# A minibinder on a stress responsive A/B barrel domain

The surface covered by the binder is a mostly helical patch of a stress responsive A/B barrel domain protein from Pseudomonadota, bordered by loops and a piece of strand. The binder is a three-helix protein of 71 residues. All structures and outcomes here are predictions from modelling, with no experimental test behind them.

Target sequence: MMKHIVMFKRLAHVEHHAGREAELVAWMRRLDCEIPFIREWRVSANELDRPICWDYVLESSFDDRDAVERYLPHPKHVELIQALKTYFEWVACDYTVAN

Starting binder sequence: NPAEEARMRRYFRDQLETLERMLRESEALSGEDRALLARYIARFRAALAAGDFDELERIAKEIYRDLAGGQ

Here is the predicted structure of the unmutated complex.
């Protein structure tokens, strides 16, 4: 099983708006409905106000590396990225865990 | 296998519909990126009509590289 973990941070130079943010997060949360080979998919908001904390975390799982490599170029993912990049920056870590 | 081919065609048809919607509706695309996406869509349609699934995967990766910066 391959884990795909992403942390998101609001862009500092963009005016933040709660309505737009909620729409983007809701779209992110629906992506597993549109890409059927995603196994686990959870987006959680940061709850502790600390300088090192990012704003959201995606926790996701795929069967293997090939599944992640099919996910990344998937047009539904690319479409979401086009919207997300106007409001967030992010960092990722992809790693294998025992099934 | 005809059933597997049908599943692959539906899979890529759904992707094509997403790309076409992006071209029509995305507010984030530059004019240059719109022109690029339109060219990729034309290639994607041709590959889908030909049943060339390897080419379809190559095109999807090119779109990701060029429009999403490999993110």
């Amino acid at each position: 099983m391959m884990k795909h973990i992403v942390m998101f941070k609001r862009l500092a130079h963009v005016e933040h708006h709660a309505g737009r943010e909620a729409e983007l997060v809701a779209w992110m949360r629906r992506l597993d409905c549109e890409i059927p080979f995603i196994r686990e998919w959870r987006v959680s908001a940061n709850e502790l106000d600390r300088p090192i904390c990012w704003d959201y975390v995606l926790e996701s799982s795929f069967d293997d590396r090939d599944a992640v490599e099919r996910y990344l170029p998937h047009p539904k993912h690319v479409e979401l990225i086009q919207a997300l990049k106007t409001y967030f920056e992010w960092v990722a870590c992809d790693y294998t865990v025992a099934n | 296998n005809p059933a597997e081919e049908a599943r692959m065609r539906r899979y890529f048809r759904d992707q094509l519909e997403t790309l076409e919607r992006m071209l029509r509706e995305s507010e984030a695309l530059s004019g240059e990126d719109r022109a690029l996406l339109a060219r990729y869509i034309a290639r994607f349609r041709a590959a889908l009509a030909a049943g060339d699934f390897d080419e379809l995967e190559r095109i999807a990766k090119e779109i990701y590289r060029d429009l999403a910066g490999g993110q």

Every mutation is in the binder. Each mutant is built on the reference, meaning the best design so far, and compared with it. Its mutations are carried forward only if it becomes the new reference.

## Helices 1 and 3 against the target's helical patch

Q: The starting design has no reliable placement on the target, so its Q15, in helix 1, has no contacts to describe. What does Q15N do?

A: The modelled interface improves, and this mutant becomes the reference. The binder now takes up a defined position, with N15 against target P75. Asparagine keeps the amide of glutamine but is one methylene shorter, which may let the helix sit closer to the proline ring.

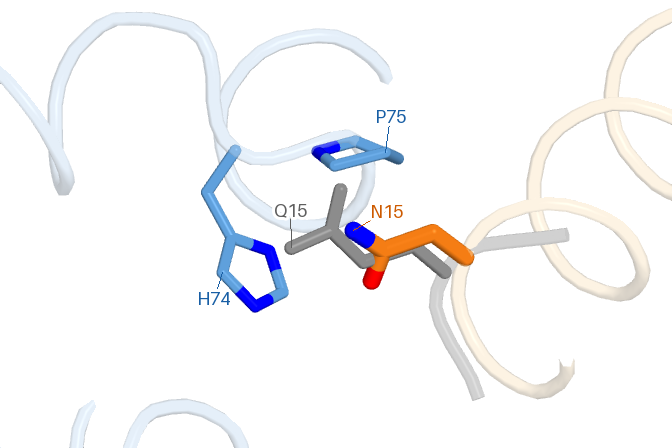
Q15N near target H74 and P75, with the old side chain gray, the new one orange and target residues blue, as in all the close-ups. Dashes in these pictures mark polar contacts in a single prediction; only those that persist from model to model count as bonds in the text.

Q: Binder N15 touches target P75, while Y64 in helix 3 lies against target L72, P73 and V78. How does a mutant with N15Y and Y64E fare?

A: Predicted binding is weaker, and the binder's placement becomes uncertain. Tyrosine may be too bulky beside the proline, and glutamate puts a charge on a nonpolar patch. Either mutation, or both, could be responsible.

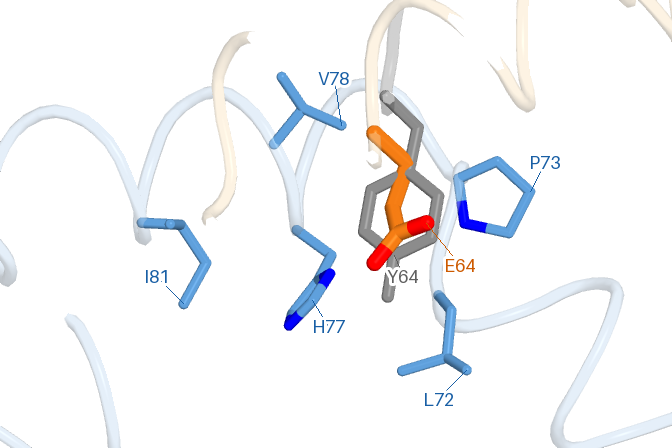
Y64E with target L72, P73, H77, V78 and I81.

Q: N15L replaces the amide next to target P75 with a hydrocarbon group of similar size. What follows?

A: The predicted loss is large, and the model can no longer place the binder reliably. A proline ring might seem to invite leucine, but this position apparently needs polarity or the flat shape of an amide.

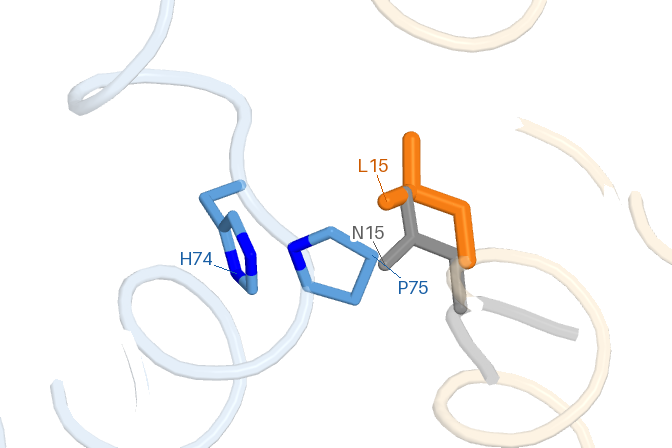
N15L beside target H74 and P75.

Q: L67, in helix 3, forms a hydrogen bond to target Q82 through its backbone. What is the effect of L67S?

A: The modelled interface deteriorates sharply, leaving no dependable binding position. Serine has the same backbone atoms, so the cause is probably indirect. The leucine side chain may hold the end of the helix where that bond can form.

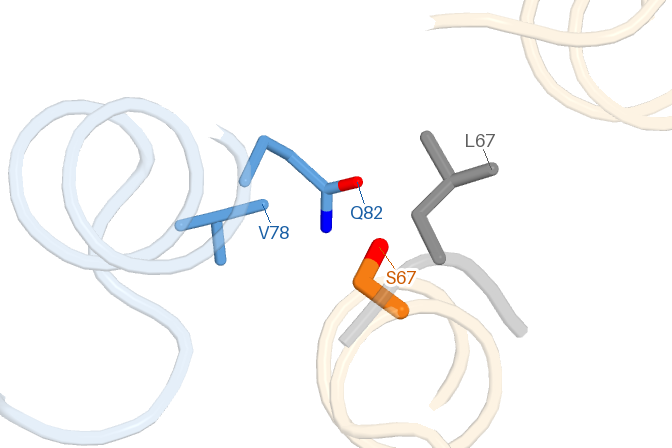
L67S with target V78 and Q82.

Q: Binder Y64 covers target L72, P73 and V78. What happens when Y64A cuts it back to a methyl group?

A: This mutation is predicted to weaken binding, and the arrangement of the complex becomes unclear. Alanine suits a helix, but it presumably cannot span the nonpolar surface that the ring covers.

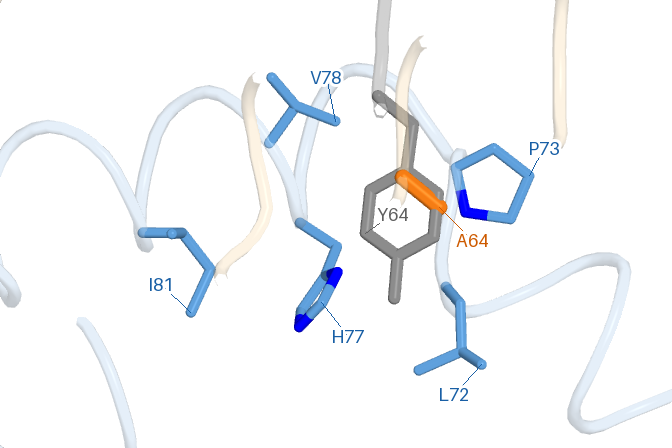
Y64A facing target L72, P73, H77, V78 and I81.

## The binder surface around target H74 and Q82

Q: Y11 in helix 1 rests on target H74, and A68 in helix 3 on target I81. What comes of combining Y11S and A68Y?

A: Predicted binding is essentially unchanged, so the reference stays. S11 makes no lasting contact, while Y68 lies against target V78 and Q82 and hydrogen-bonds to the latter. Binder S26 also gains a hydrogen bond to Q82, but L67 loses its backbone bond there, and binder D14 comes close to the like-charged target E34. The gains and losses may simply cancel.

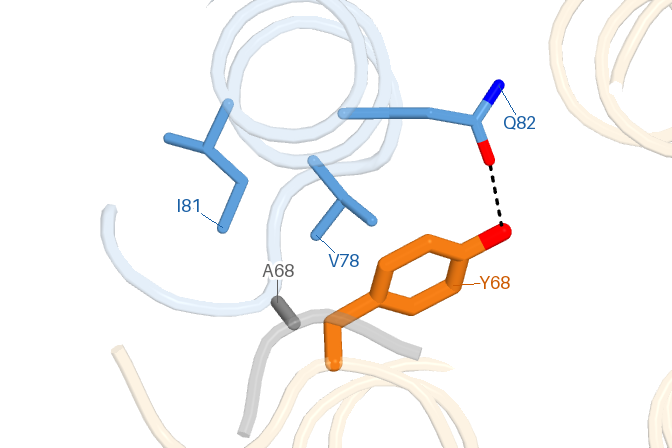
A68Y among target V78, I81 and Q82.

Q: S26, in the loop after helix 1, only grazes target Q82. How does S26Y compare?

A: The result is a predicted loss, with no trustworthy placement of the binder. A large ring could crowd the target or disturb the loop, though the contacts do not settle the cause.

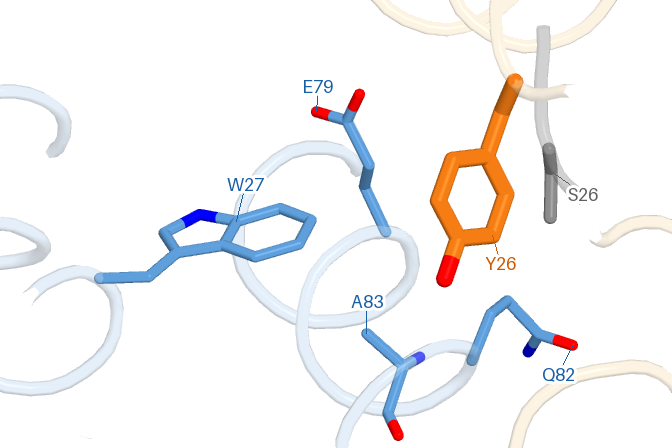
S26Y near target W27, E79, Q82 and A83.

Q: In helix 1, P2 has no persistent contact with the target, and M22 lies on target V78 and E79. What do P2S and M22F do together?

A: Predicted binding is stronger, and both mutations enter the reference. S2 makes no lasting contact either, while F22 lies against target E79 and Q82. Binder A68 gains contact with target V78 and Q71 hydrogen-bonds to target W90, while K61 loses contact with target P73. The ring may shift the fit, or serine may alter the start of the helix, but this pair cannot show which mutation deserves credit.

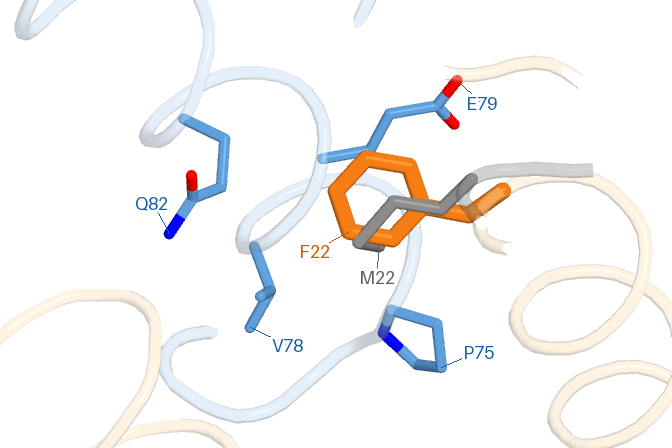
M22F with target P75, V78, E79 and Q82.

Q: Binder F22 contacts target E79 and Q82, and D33 in helix 2 just brushes target Q82 and K85. What is the outcome of F22M with D33E?

A: The modelled interface deteriorates. M22 returns to target V78 and E79, E33 forms a salt bridge with target K85, and binder A28 reaches target Q82. These contacts look reasonable and do not explain the loss, which cannot be assigned to either mutation. A new salt bridge evidently does not guarantee a predicted gain.

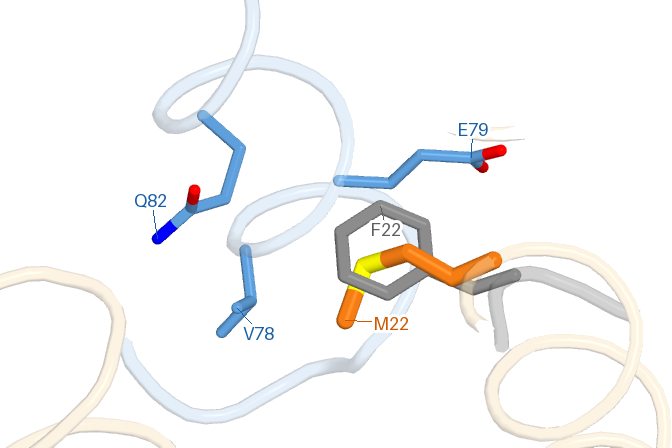
F22M alongside target V78, E79 and Q82.

## The side chains lining helices 1 and 3

Q: The backbone of binder L67 is still hydrogen-bonded to target Q82. What does L67A do?

A: It is predicted to weaken binding greatly, and the binder has no settled position. Alanine is nonpolar and favors helices, yet it fares as poorly as serine. That points to the missing bulk of leucine as the likely cause.

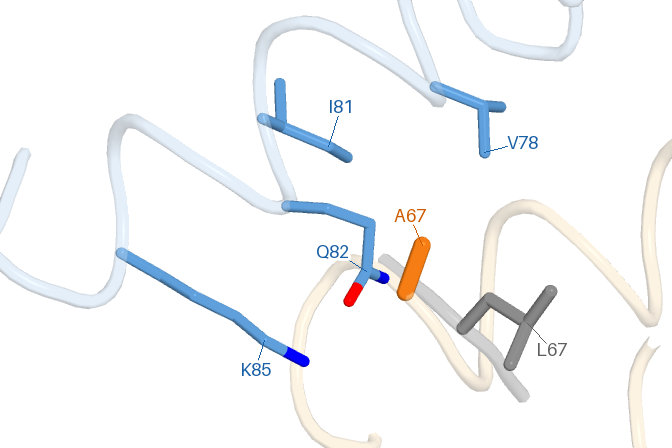
L67A with target V78, I81, Q82 and K85.

Q: Binder N15 sits on target P75, and F22 on target E79 and Q82. How does the pair N15Q and F22M perform?

A: Predicted binding is much weaker, and the placement is again unreliable. This mutant is the starting sequence with only P2S added, so S2 alone does not secure the complex. Losing N15 is a plausible cause, since mutants with both N15 and M22 have held a defined position, although F22M may contribute.

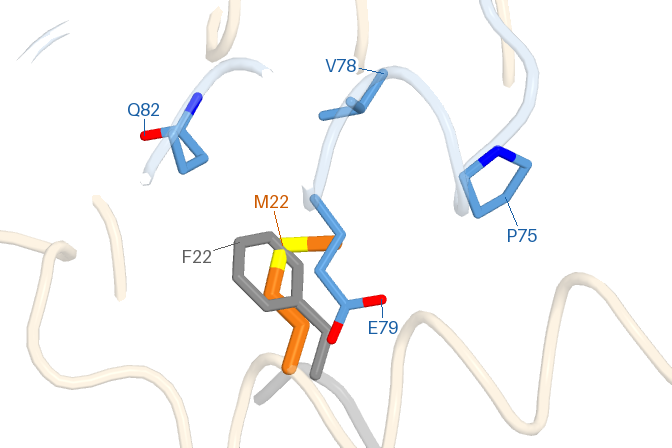
F22M near target P75, V78, E79 and Q82.

Q: Y64M puts a flexible, nonpolar side chain in place of the ring that touches target L72, P73 and V78. What is the result?

A: A large predicted loss follows, and the model cannot settle on a complex. Taken with the alanine mutant, this suggests that hydrophobicity alone is insufficient. The breadth and rigidity of tyrosine, and perhaps its hydroxyl, seem to matter.

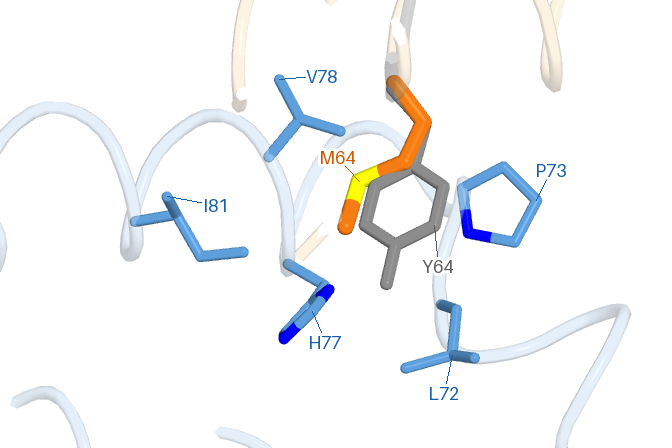
Y64M against target L72, P73, H77, V78 and I81.

Q: Binder N15 still contacts target P75. What does N15L do now that the reference carries S2 and F22?

A: The modelled interface deteriorates severely, and the binder loses its defined position. The same outcome in both backgrounds suggests that the mismatch is local to position 15.

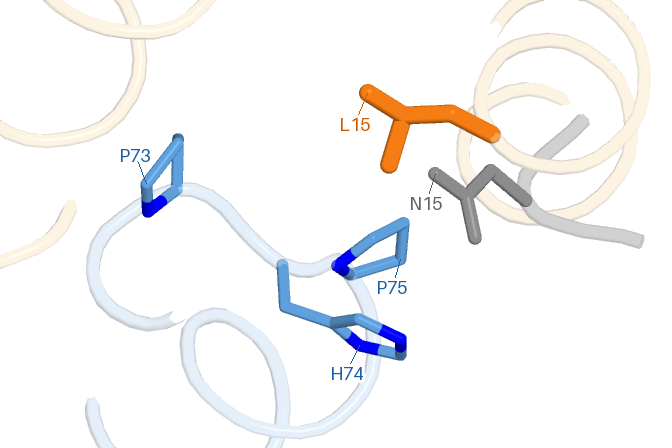
N15L with target P73, H74 and P75.

Q: Binder Y11 leans on target H74. How does Y11E fare?

A: Predicted binding is weaker. E11 has no stable contact with the target, and binder A68 loses its contact with target V78. The ring probably supplies useful packing against the histidine. Y11S came without a net loss, but there A68Y may have compensated, or serine may be better tolerated than a charge.

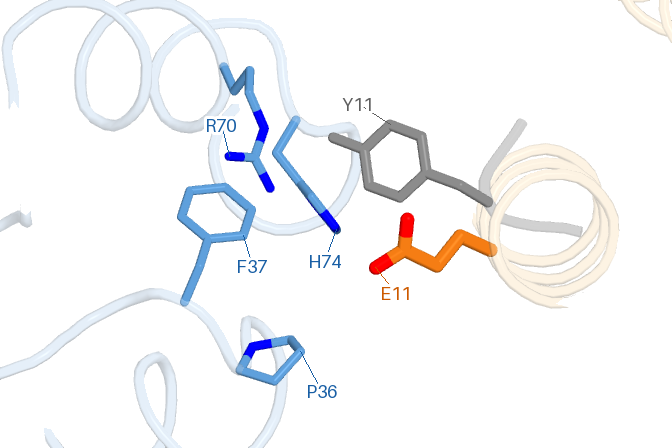
Y11E near target P36, F37, R70 and H74.

Q: L67F enlarges the residue whose backbone hydrogen-bonds to target Q82. What happens?

A: This is a predicted loss, though a milder one than with serine or alanine. F67 keeps the backbone bond and also lies against Q82, but binder A68 no longer touches target V78. Bulk seems to preserve the arrangement, while the ring may nudge the helix out of its closest fit.

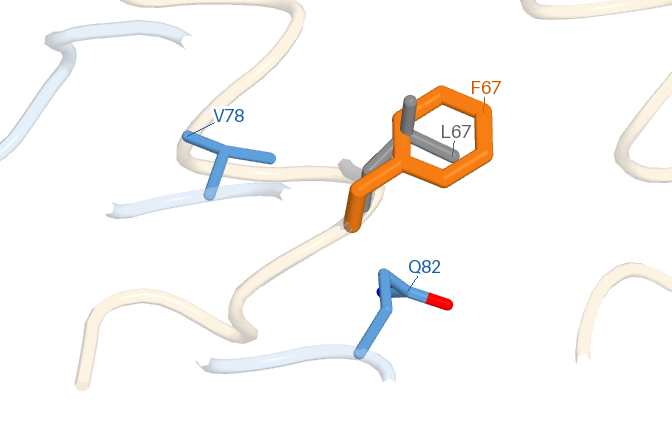
L67F beside target V78 and Q82.

Q: Binder F22 lies against target E79 and Q82. What is the effect of F22R?

A: Predicted binding is far weaker, with no credible placement. Arginine could in principle pair with E79. However, the site also borders target V78 and has accommodated both methionine and phenylalanine, so it probably calls for nonpolar packing.

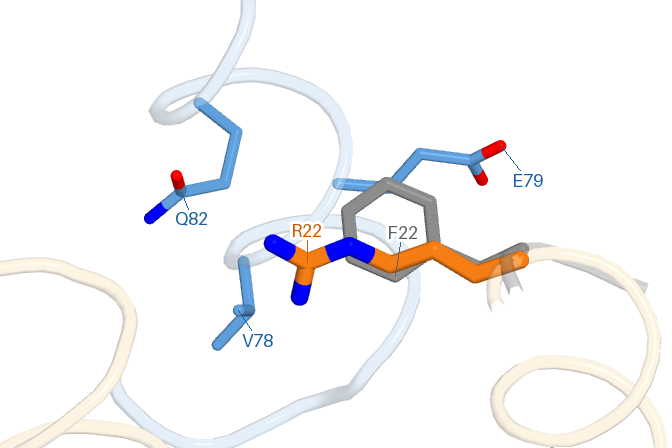
F22R with target V78, E79 and Q82.

## The stretch from target P73 to E79

Q: A60, in helix 3, makes only a glancing contact with target P73. What does A60N do?

A: The modelled interface improves greatly, and the mutant becomes the reference. N60 lies against both target P73 and P75. Binder D14 gains a salt bridge with target K76 and K61 regains contact with P73, while Q71 loses its hydrogen bond to target W90. Asparagine probably fills space that alanine leaves beside the prolines, seating both helices more snugly.

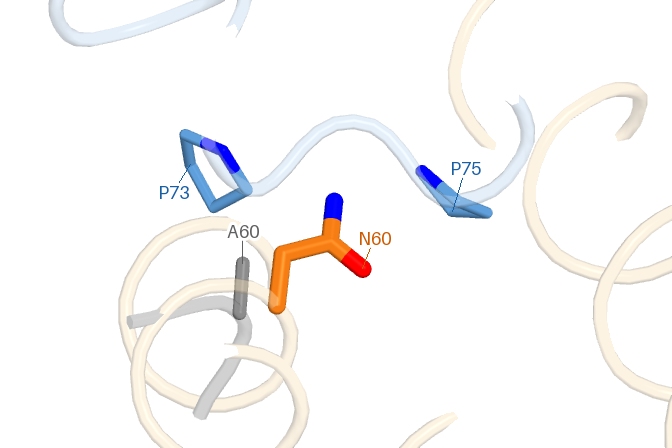
A60N next to target P73 and P75.

Q: N15I puts a branched hydrocarbon in place of the amide on target P75. How does it fare with N60 present?

A: The predicted loss is large, and the binder's position becomes uncertain. Isoleucine, leucine and glutamine all do worse than asparagine here, which suggests that the site needs a side chain that is both short and polar.

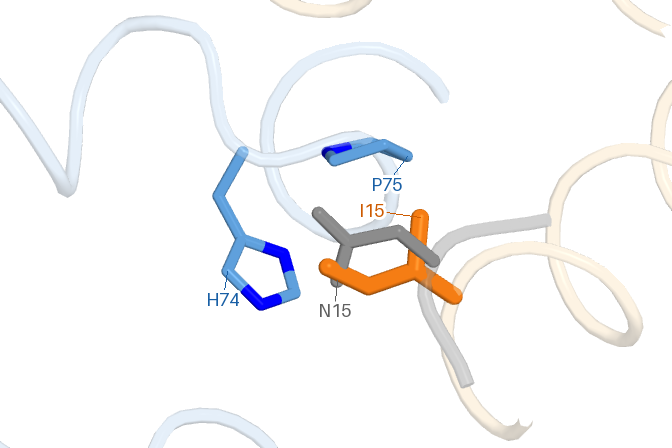
N15I beside target H74 and P75.

Q: In the reference with N60, binder F22 touches target E79 and Q82. What does F22M do alone?

A: It is predicted to strengthen binding, and it is carried forward. M22 lies on target V78 and E79, binder T18 gains contact with target E79, and A28 meets target Q82. Flexible methionine may let helix 1 settle closer. The earlier mutants with F22M lacked N60 and carried another mutation, so either difference could explain their losses.

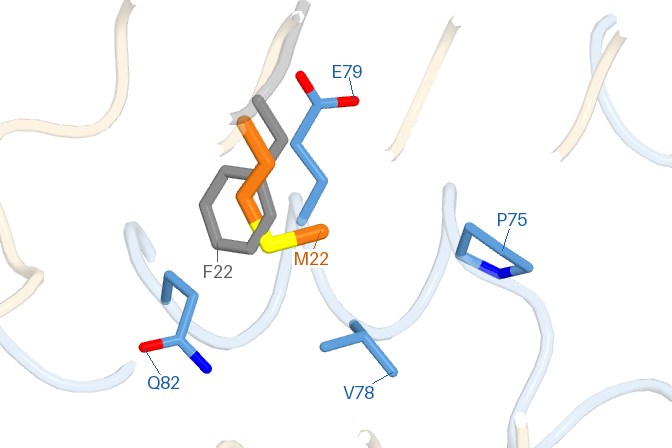
F22M among target P75, V78, E79 and Q82.

## What the target wants from a binder

This last reference is the best design overall. It differs from the start by P2S, Q15N and A60N, and it has a confidently modelled interface and much stronger predicted binding.

Final binder sequence: NSAEEARMRRYFRDNLETLERMLRESEALSGEDRALLARYIARFRAALAAGDFDELERINKEIYRDLAGGQ

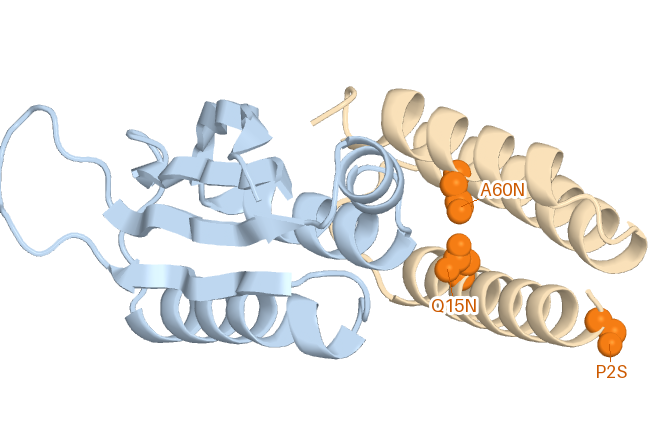
The whole final complex, with the target pale blue, the binder pale orange and the side chains that differ from the start as orange spheres.

The predictions favor a close fit around target P75, with compact asparagines at binder positions 15 and 60 and further contact from T18 and L19. They favor tyrosine at 64, spread over target L72, P73 and V78, and leucine at 67, whose backbone bonds to target Q82. Position 22 suits a nonpolar side chain, with methionine preferred once N60 is present, and tyrosine at 11 covers target H74.

Around these positions, the final model has salt bridges from binder D14 to target K76 and from binder R21 to target E79. Binder A28, K61, A68 and Q71 touch target Q82, P73, I81 and W90, respectively. The separate contributions of these contacts remain untested, as does any benefit from S2.

The predictions argue against a longer or hydrophobic side chain at 15, alanine or methionine at 64, and either a small residue or phenylalanine at 67. They also disfavor arginine at 22, glutamate at 11 and tyrosine at 26. Overall, they favor side chains matched in size and shape to this surface over simply adding bulk, hydrophobicity or charge.